# Substitutions in a nanobody against a MerR-like DNA binding protein

The target was a MerR-like DNA binding protein from Hyphomicrobiales, possibly a single domain of it. The site spanned a helical surface and its neighbouring loops and strands.

Target sequence: MFKTSDIAAACGVDRATVRSWLSRSPGFQVGTLENGARQFDRVEALALVITGETLSRQLGTPSEVLPIAALIAGGSPGRTVWLYRKDGKLTFSEWQPDVPAVAMPLSALDARL

Starting nanobody: QVQLQESGGGLVQAGGSLRLSCAASGSIFSWHPLGWYRQAPGKQRELVAAIIGPKFREYANSVKGRFTISRDNAANTVYLQMNSLKPEDTAVYYCNVKQYNPRGITLDYWGQGTQVTVSS

Modelled complex:
Amino acid sequence: MFKTSDIAAACGVDRATVRSWLSRSPGFQVGTLENGARQFDRVEALALVITGETLSRQLGTPSEVLPIAALIAGGSPGRTVWLYRKDGKLTFSEWQPDVPAVAMPLSALDARL
Amino acid sequence: QVQLQESGGGLVQAGGSLRLSCAASGSIFSWHPLGWYRQAPGKQRELVAAIIGPKFREYANSVKGRFTISRDNAANTVYLQMNSLKPEDTAVYYCNVKQYNPRGITLDYWGQGTQVTVSS
Repeated sequence: MFKTSDIAAACGVDRATVRSWLSRSPGFQVGTLENGARQFDRVEALALVITGETLSRQLGTPSEVLPIAALIAGGSPGRTVWLYRKDGKLTFSEWQPDVPAVAMPLSALDARL
Repeated sequence: QVQLQESGGGLVQAGGSLRLSCAASGSIFSWHPLGWYRQAPGKQRELVAAIIGPKFREYANSVKGRFTISRDNAANTVYLQMNSLKPEDTAVYYCNVKQYNPRGITLDYWGQGTQVTVSS
């Protein structure tokens, strides 16, 4: 299990920043309260690391990014995915698109945890 | 191609419960996002609940704690259990599946909708 501080360290941000992602996407359920502290399993933690990387590149808001990051984190970690905006929507592919995109080498992001 | 059929809508008194079902035809991977949306007269369609892969759930704030989304992969069916219904839950409810291939194309499939009416 991972704590908010582990996510913050992996993303290079403070804990308050990680908490703000969650508060700005209040319908999105991630992590479990245990003894007054929110804890995350590895898939949840990876989704949050993908979120932090995506937000640092200014590709979307927490409410746009978290569902996409969750979808990506549920898949194989041994690949690279490309995040980009198309027709006003945040999306991803396992193939480099013809537009500006952010490469997410999932094994490298997973290794930060 | 995915085809979606909603069922389970109807008229119910405030405080009551309904269970919506969405039967999907075609191949659905367990990690395809599945969801329920609703549209009241004169309003935009809004997310009610979604399943994102095997682990993640998202709910609109207005239904959190009252509605539960679930799936039966063997039956290719997604459900919405709606408890403690309020008149403001009155809407047409639509099932949605977002199908993508590994190359990043996301396709939206929608059902025809099922009416839910909550009387006071």

All structures, and all verdicts on whether binding rose, fell or held, came from computation rather than measurement. Numbering is sequential along each chain, with no antibody scheme, and substituted residues are always the binder's.

## Round 1

Ser30 went to Arg, Trp31 to Tyr and Ile105 to Asp. Only Trp31 had reached the target, grazing Leu71. The substitutions appeared to impair predicted binding severely. No reliable pose emerged to explain why, and the starting nanobody remained the parent sequence.

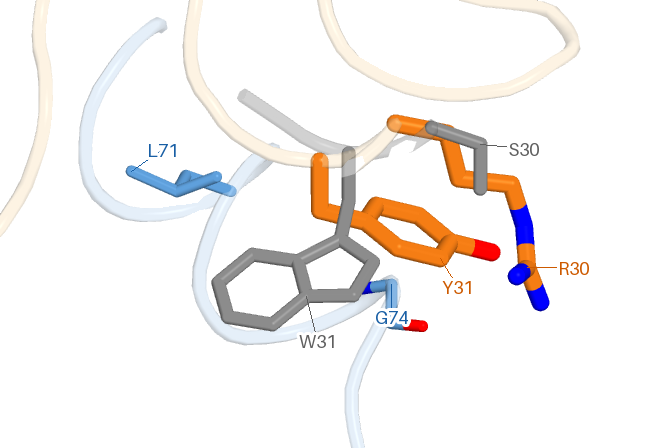
Trp31 to Tyr and Ser30 to Arg overlaid on the parent pose, with old side chains gray, new ones orange, and target Leu71 and Gly74 blue. These views use one predicted model apiece and draw its polar contacts as dashes; the text goes by what most predictions agree on, which may be fewer bonds.

## Round 2

In CDR2, Ile52 went to Leu, Arg57 to Lys and Tyr59 to Phe. Ile52 had rested against target Pro67, Ala70 and Leu71, while the other two made backbone hydrogen bonds to target Gln29 and Gly27, respectively. The combination compromised predicted affinity and was dropped. Its pose was uncertain, but since backbone bonds can survive side-chain swaps, the altered shape at 52 was a plausible cause.

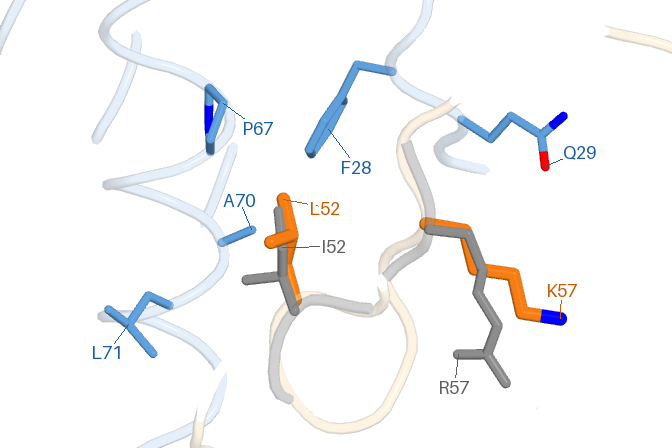
Ile52 to Leu and Arg57 to Lys, near target Gln29, Pro67 and Leu71.

## Round 3

Ser30 went to Arg, Pro33 to Thr, Pro102 to Arg and Ile105 to Asp. Pro33 had contacted target Leu71 and Pro102 target Glu94, while the others lacked steady partners. With these introduced, the modelled complex was far tighter, and this became the parent sequence.

Arg102 kept the backbone bond to target Glu94, added a salt bridge to it and lay against Trp95. Asp105 paired with target Lys86, Arg30 hydrogen-bonded to target Ser76, and Thr33 only brushed Leu71. Complementary charges in CDR3 probably helped, although Arg30 and Asp105 had not sufficed in round 1.

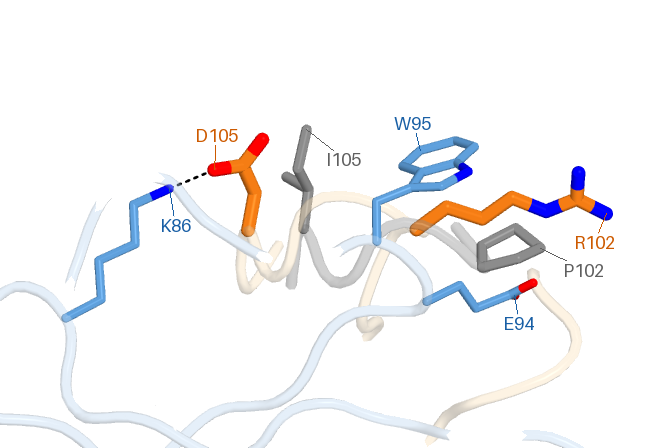
Pro102 to Arg and Ile105 to Asp, with target Lys86, Glu94 and Trp95.

## Round 4

Ile52 went to Asn, Glu58 to Arg and Tyr100 to Asp. Between them, the old residues had covered target Gly27, Phe28, Pro67, Ile68, Leu71 and Phe92. This sequence was predicted to bind far more loosely and was discarded. It had no dependable pose, perhaps because polar replacements suited that greasy surface poorly.

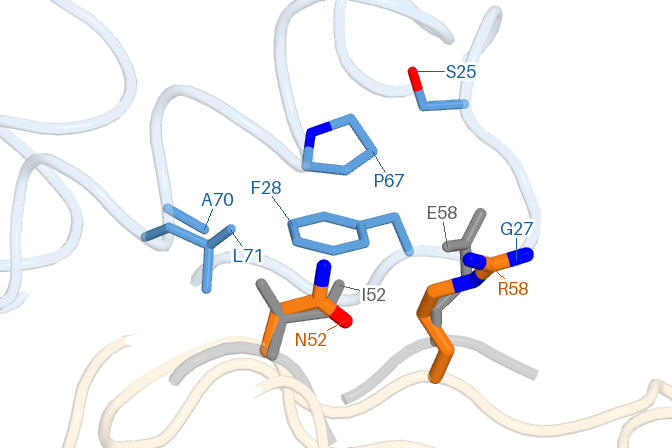
Ile52 to Asn and Glu58 to Arg, near target Phe28, Pro67 and Leu71.

## Round 5

Pro54, against target Gly74, went to Asn, and Glu58, against target Gly27 and Phe28, went to Thr. The pair appeared to have no real effect on computed binding and was not kept. Asn54 made no lasting contact, while Thr58 hydrogen-bonded to the Gly27 backbone, possibly offsetting the loss.

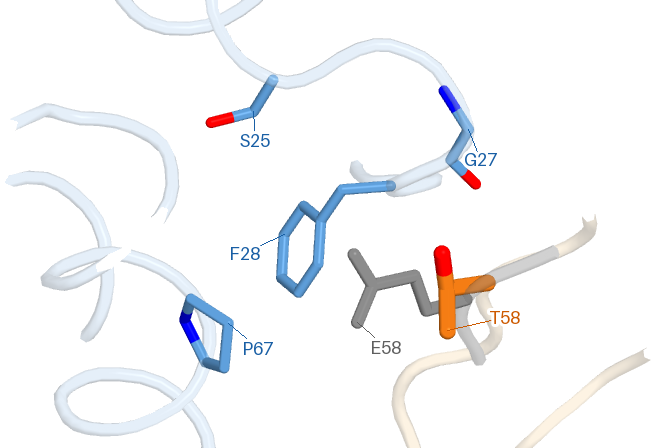
Glu58 to Thr, beside target Gly27 and Phe28.

## Round 6

Tyr100 went to Leu, Asn101 to Thr and Gly104 to Ala. Tyr100 had covered target Ile68, Leu71 and Phe92, Asn101 had grazed Phe92, and the Gly104 backbone had bonded to target Thr91. The substitutions spared predicted affinity, and the parent sequence stood.

Leu100 retained only Phe92, and binder Arg102 lost its bonds to target Glu94. Extra packing between Ala104 and Thr91 may have compensated.

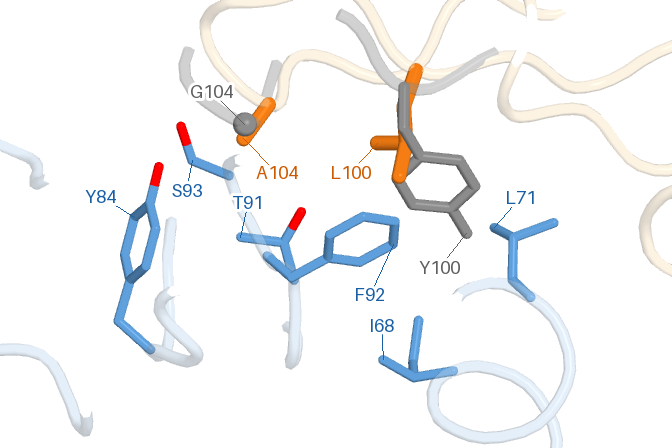
Gly104 to Ala and Tyr100 to Leu, with target Leu71, Thr91 and Phe92.

## Round 7

Arg57, backbone-bonded to target Gln29, went to Gln, and Tyr100, on the hydrophobic patch around target Phe92, went to Ser. With both in place, the modelled complex was essentially no different, so neither was retained. Gln57 kept the backbone bond and Ser100 had no steady contact, suggesting that neither original side chain was essential.

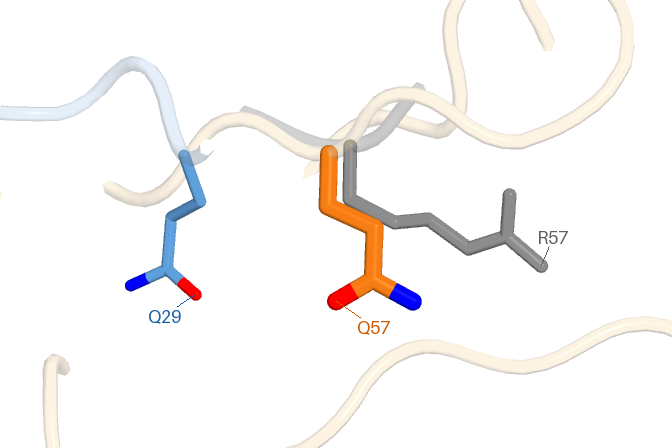
Arg57 to Gln, beside target Gln29.

## Round 8

Trp31 went to Phe, Thr33 to Ser, Gly53 to Ala and Arg102 back to Pro. Trp31 had contacted target Leu71, Phe92 and Glu94, Thr33 and Gly53 had skimmed Leu71, and Arg102 had paired with Glu94. The resulting sequence bound far more loosely in the prediction and was rejected.

Phe31 and Ser33 lost touch with the target, Ala53 made only glancing contacts, and Pro102 kept the backbone bond without the salt bridge. Any of these could have contributed.

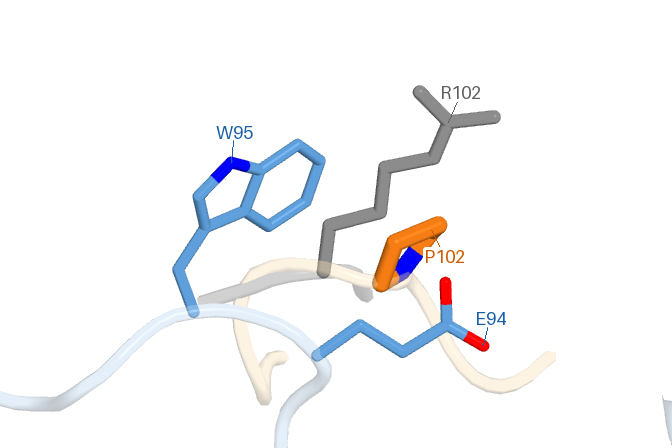
Arg102 to Pro, with target Glu94 and Trp95.

## Round 9

Gly53, near target Leu71, went to Tyr, and Phe56, nestled among target Phe28, Val43, Glu44, Ala47 and Ala70, went to Gly. This appeared to impair modelled binding greatly and was not carried forward. Both new residues made only faint contacts, so removing the ring probably left a largely hydrophobic pocket empty.

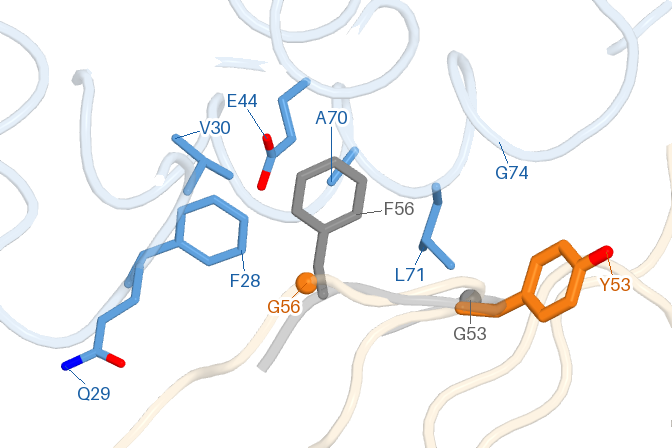
Phe56 to Gly and Gly53 to Tyr, with target Phe28, Glu44, Ala70 and Leu71.

## Round 10

Gly53, skimming target Leu71, went to Arg, and Gly104, bonded to target Thr91, went to Phe. The pair badly compromised expected affinity and was dropped.

Arg53 contacted target Leu71 and Gly74, and the Phe104 backbone bonded to target Tyr84 and Lys86. However, binder Pro54 left Gly74 and binder Arg102 lost its bonds to target Glu94. The added bulk may have displaced both loops.

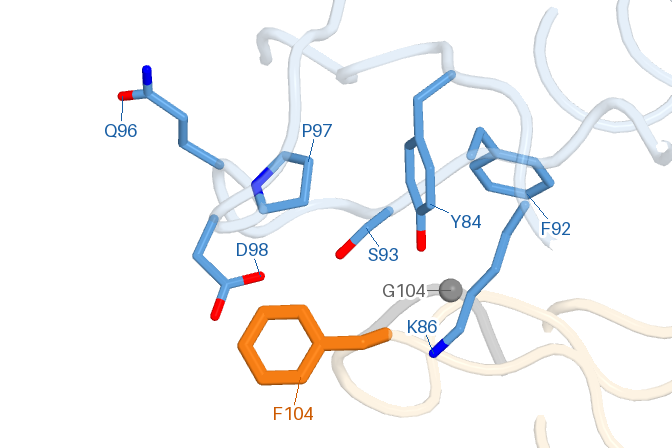
Gly104 to Phe, with target Tyr84, Lys86 and Pro97.

## Round 11

Thr33 went to Gln, Lys55 to Asn, Phe56 to Thr and Tyr59 to His. Their target partners had included Leu71, Asp41 (a salt bridge), the Phe28 pocket and Gln29, respectively. With these introduced, the predicted complex was much weaker, and the parent sequence stayed. No trustworthy pose was found, though losing Phe56 was again a reasonable suspect.

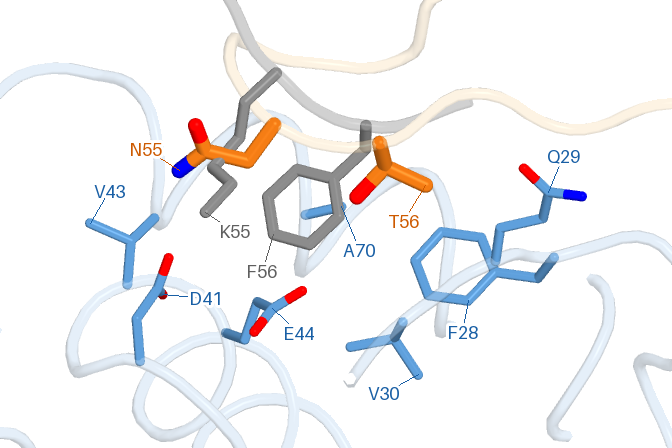
Phe56 to Thr and Lys55 to Asn overlaid on the parent pose, near target Phe28, Asp41 and Val43.

## Round 12

Trp31 went to Tyr, Arg57 to Lys and Lys98 to Glu. Trp31 had lain against target Leu71, Phe92 and Glu94, Arg57 had bonded to target Gln29, and Lys98 had no regular partner. This sequence was predicted to bind more tightly and became the parent sequence.

Tyr31 hydrogen-bonded to Glu94, Lys57 preserved the backbone bond, and Glu98 formed a salt bridge with target Lys89. The new polar pairings likely helped. Tyr31 and Lys57 had both appeared in losing combinations, which shows how little a group's result says about each member.

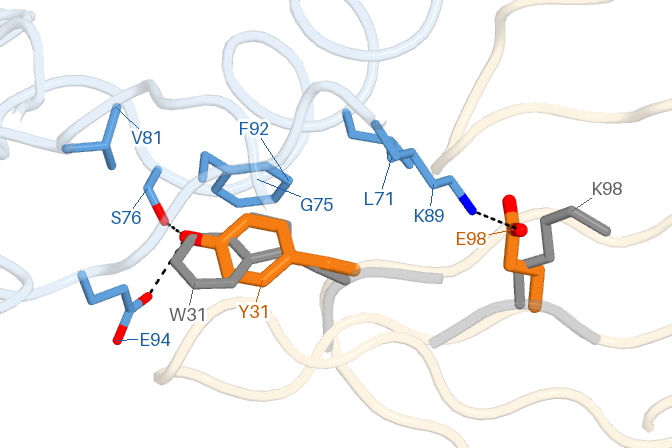
Trp31 to Tyr and Lys98 to Glu, with target Lys89, Phe92 and Glu94.

## Round 13

Thr33 went to Gly, Glu58 to Pro, Tyr59 to Arg and Tyr100 to Asp. Glu58 and Tyr59 had lined the target's Gly27 loop, while the others met target Leu71. The set appeared to impair predicted binding sharply and was discarded. The pose was unresolved, but proline may have distorted the backbone pairing, or Asp100 may have placed charge on a hydrophobic patch.

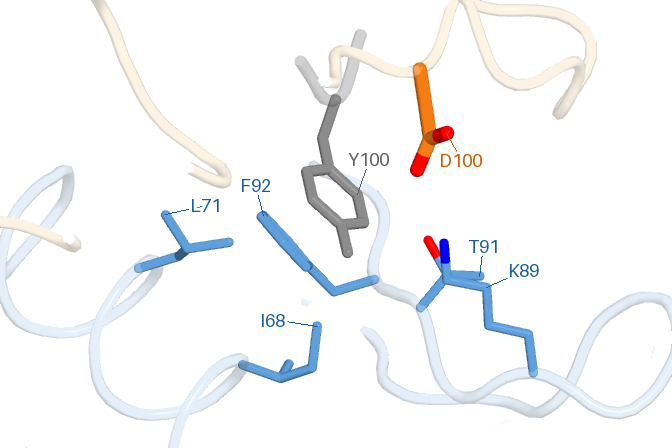
Tyr100 to Asp overlaid on the parent pose, near target Ile68, Leu71 and Phe92.

## Round 14

Ile52 went to Arg, Gly53 to Ala and Phe56 to Tyr. This cluster had faced target Phe28 and the adjoining helices. The substitutions severely compromised computed affinity and were rejected. No convincing pose remained, possibly because a snug nonpolar site could not accept the extra bulk and polarity.

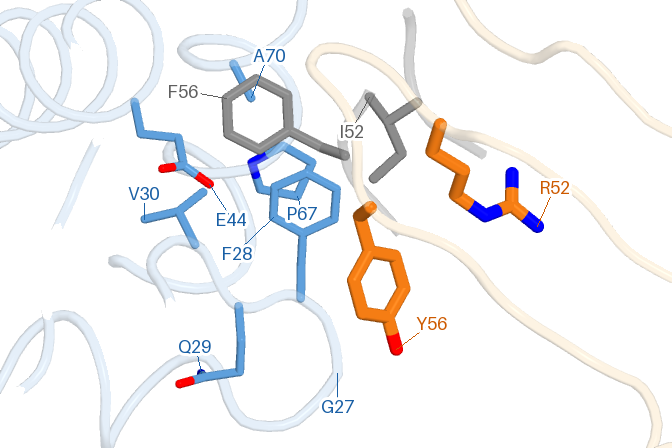
Phe56 to Tyr and Ile52 to Arg, near target Phe28, Glu44 and Pro67.

## Round 15

Arg30 went to Met, Lys55 to Tyr and Tyr59 to Gly. The first two had formed salt bridges with target Glu94 and Asp41, and Tyr59 had leaned on target Gln29. With all three introduced, the modelled complex was about as tight, and the parent sequence stood. Both salt bridges vanished, suggesting they were dispensable, while Gly59 kept the backbone bond to target Gly27.

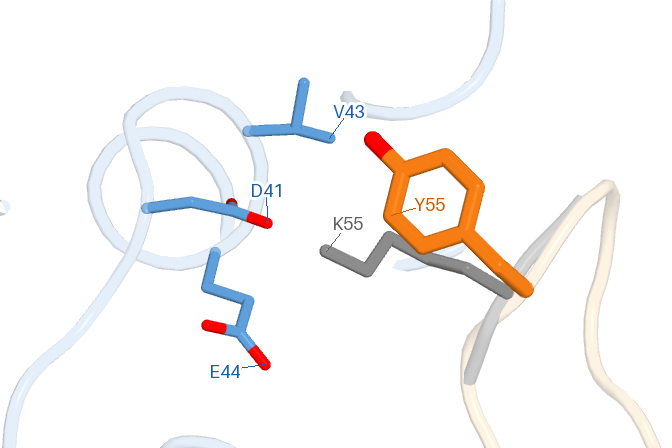
Lys55 to Tyr, with target Asp41, Val43 and Glu44.

## Round 16

Tyr31 went to Gly, Tyr59 to Arg and Tyr100 to Thr. Tyr31 had engaged target Gly75, Phe92 and Glu94, Tyr59 the Gly27 loop, and Tyr100 the Phe92 patch. This sequence was predicted to bind more loosely and was dropped.

Arg59 kept the loop contacts and Thr100 still reached Phe92, but Gly31 merely grazed target Leu71. Since 59 and 100 had tolerated small residues before, the missing ring at 31 was the likeliest cause.

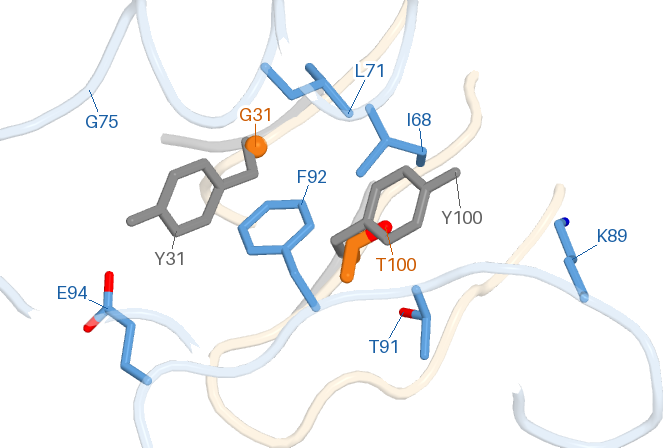
Tyr100 to Thr and Tyr31 to Gly, with target Leu71, Phe92 and Glu94.

## Round 17

Tyr59, against target Gly27 and Gln29, went to Val, and Thr106, just reaching target Lys89, went to Ile. The pair appeared to improve predicted binding and was kept. Val59 preserved the loop contacts, Ile106 settled against target Lys89 and Thr91, and binder Tyr100 also reached Thr91. Added nonpolar packing, or valine's preference for an extended backbone, could explain the gain.

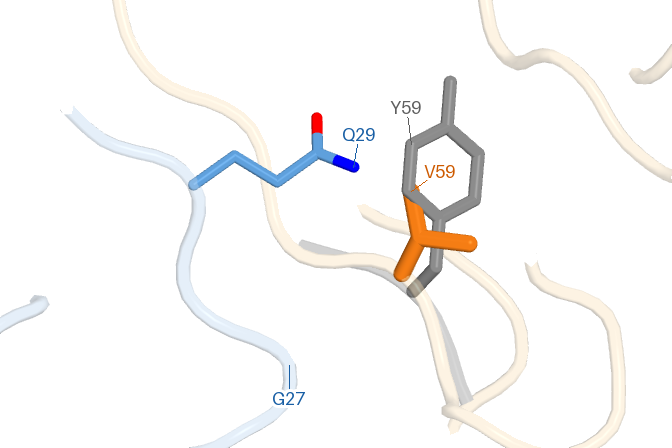
Tyr59 to Val, beside target Gly27 and Gln29.

## What this target wants from a binder

The best design came from round 17 and included the substitutions of rounds 3 and 12. It had a confidently modelled interface and was predicted to bind far better than the start.

Final nanobody: QVQLQESGGGLVQAGGSLRLSCAASGSIFRYHTLGWYRQAPGKQRELVAAIIGPKFKEVANSVKGRFTISRDNAANTVYLQMNSLKPEDTAVYYCNVEQYNRRGDILDYWGQGTQVTVSS

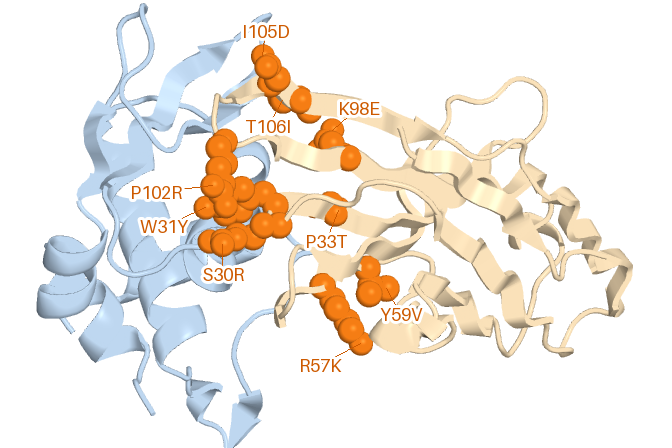
The final complex, with the target pale blue, the binder pale orange and side chains that differ from the start as orange spheres.

The predictions favored a hydrophobic CDR2 anchor, with Ile52 and Phe56 against target Phe28 and the helices, and glycine at 53. Binder positions 57 and 59 held the target loop through backbone bonds and accepted several side chains.

Around the target's strands, they favored complementary polar groups: binder Tyr31 and Arg102 for target Glu94, binder Asp105 for target Lys86, and perhaps binder Glu98, although its salt bridge was not among the final contacts. A small residue at binder position 104 and a nonpolar one at 106 suited target Thr91.

They argued against replacing binder Ile52 or Phe56, enlarging Gly53, removing the ring at 31, or placing Asp at 100 or bulk at 104. Every substitution was tested alongside others, so each of these preferences remains an inference.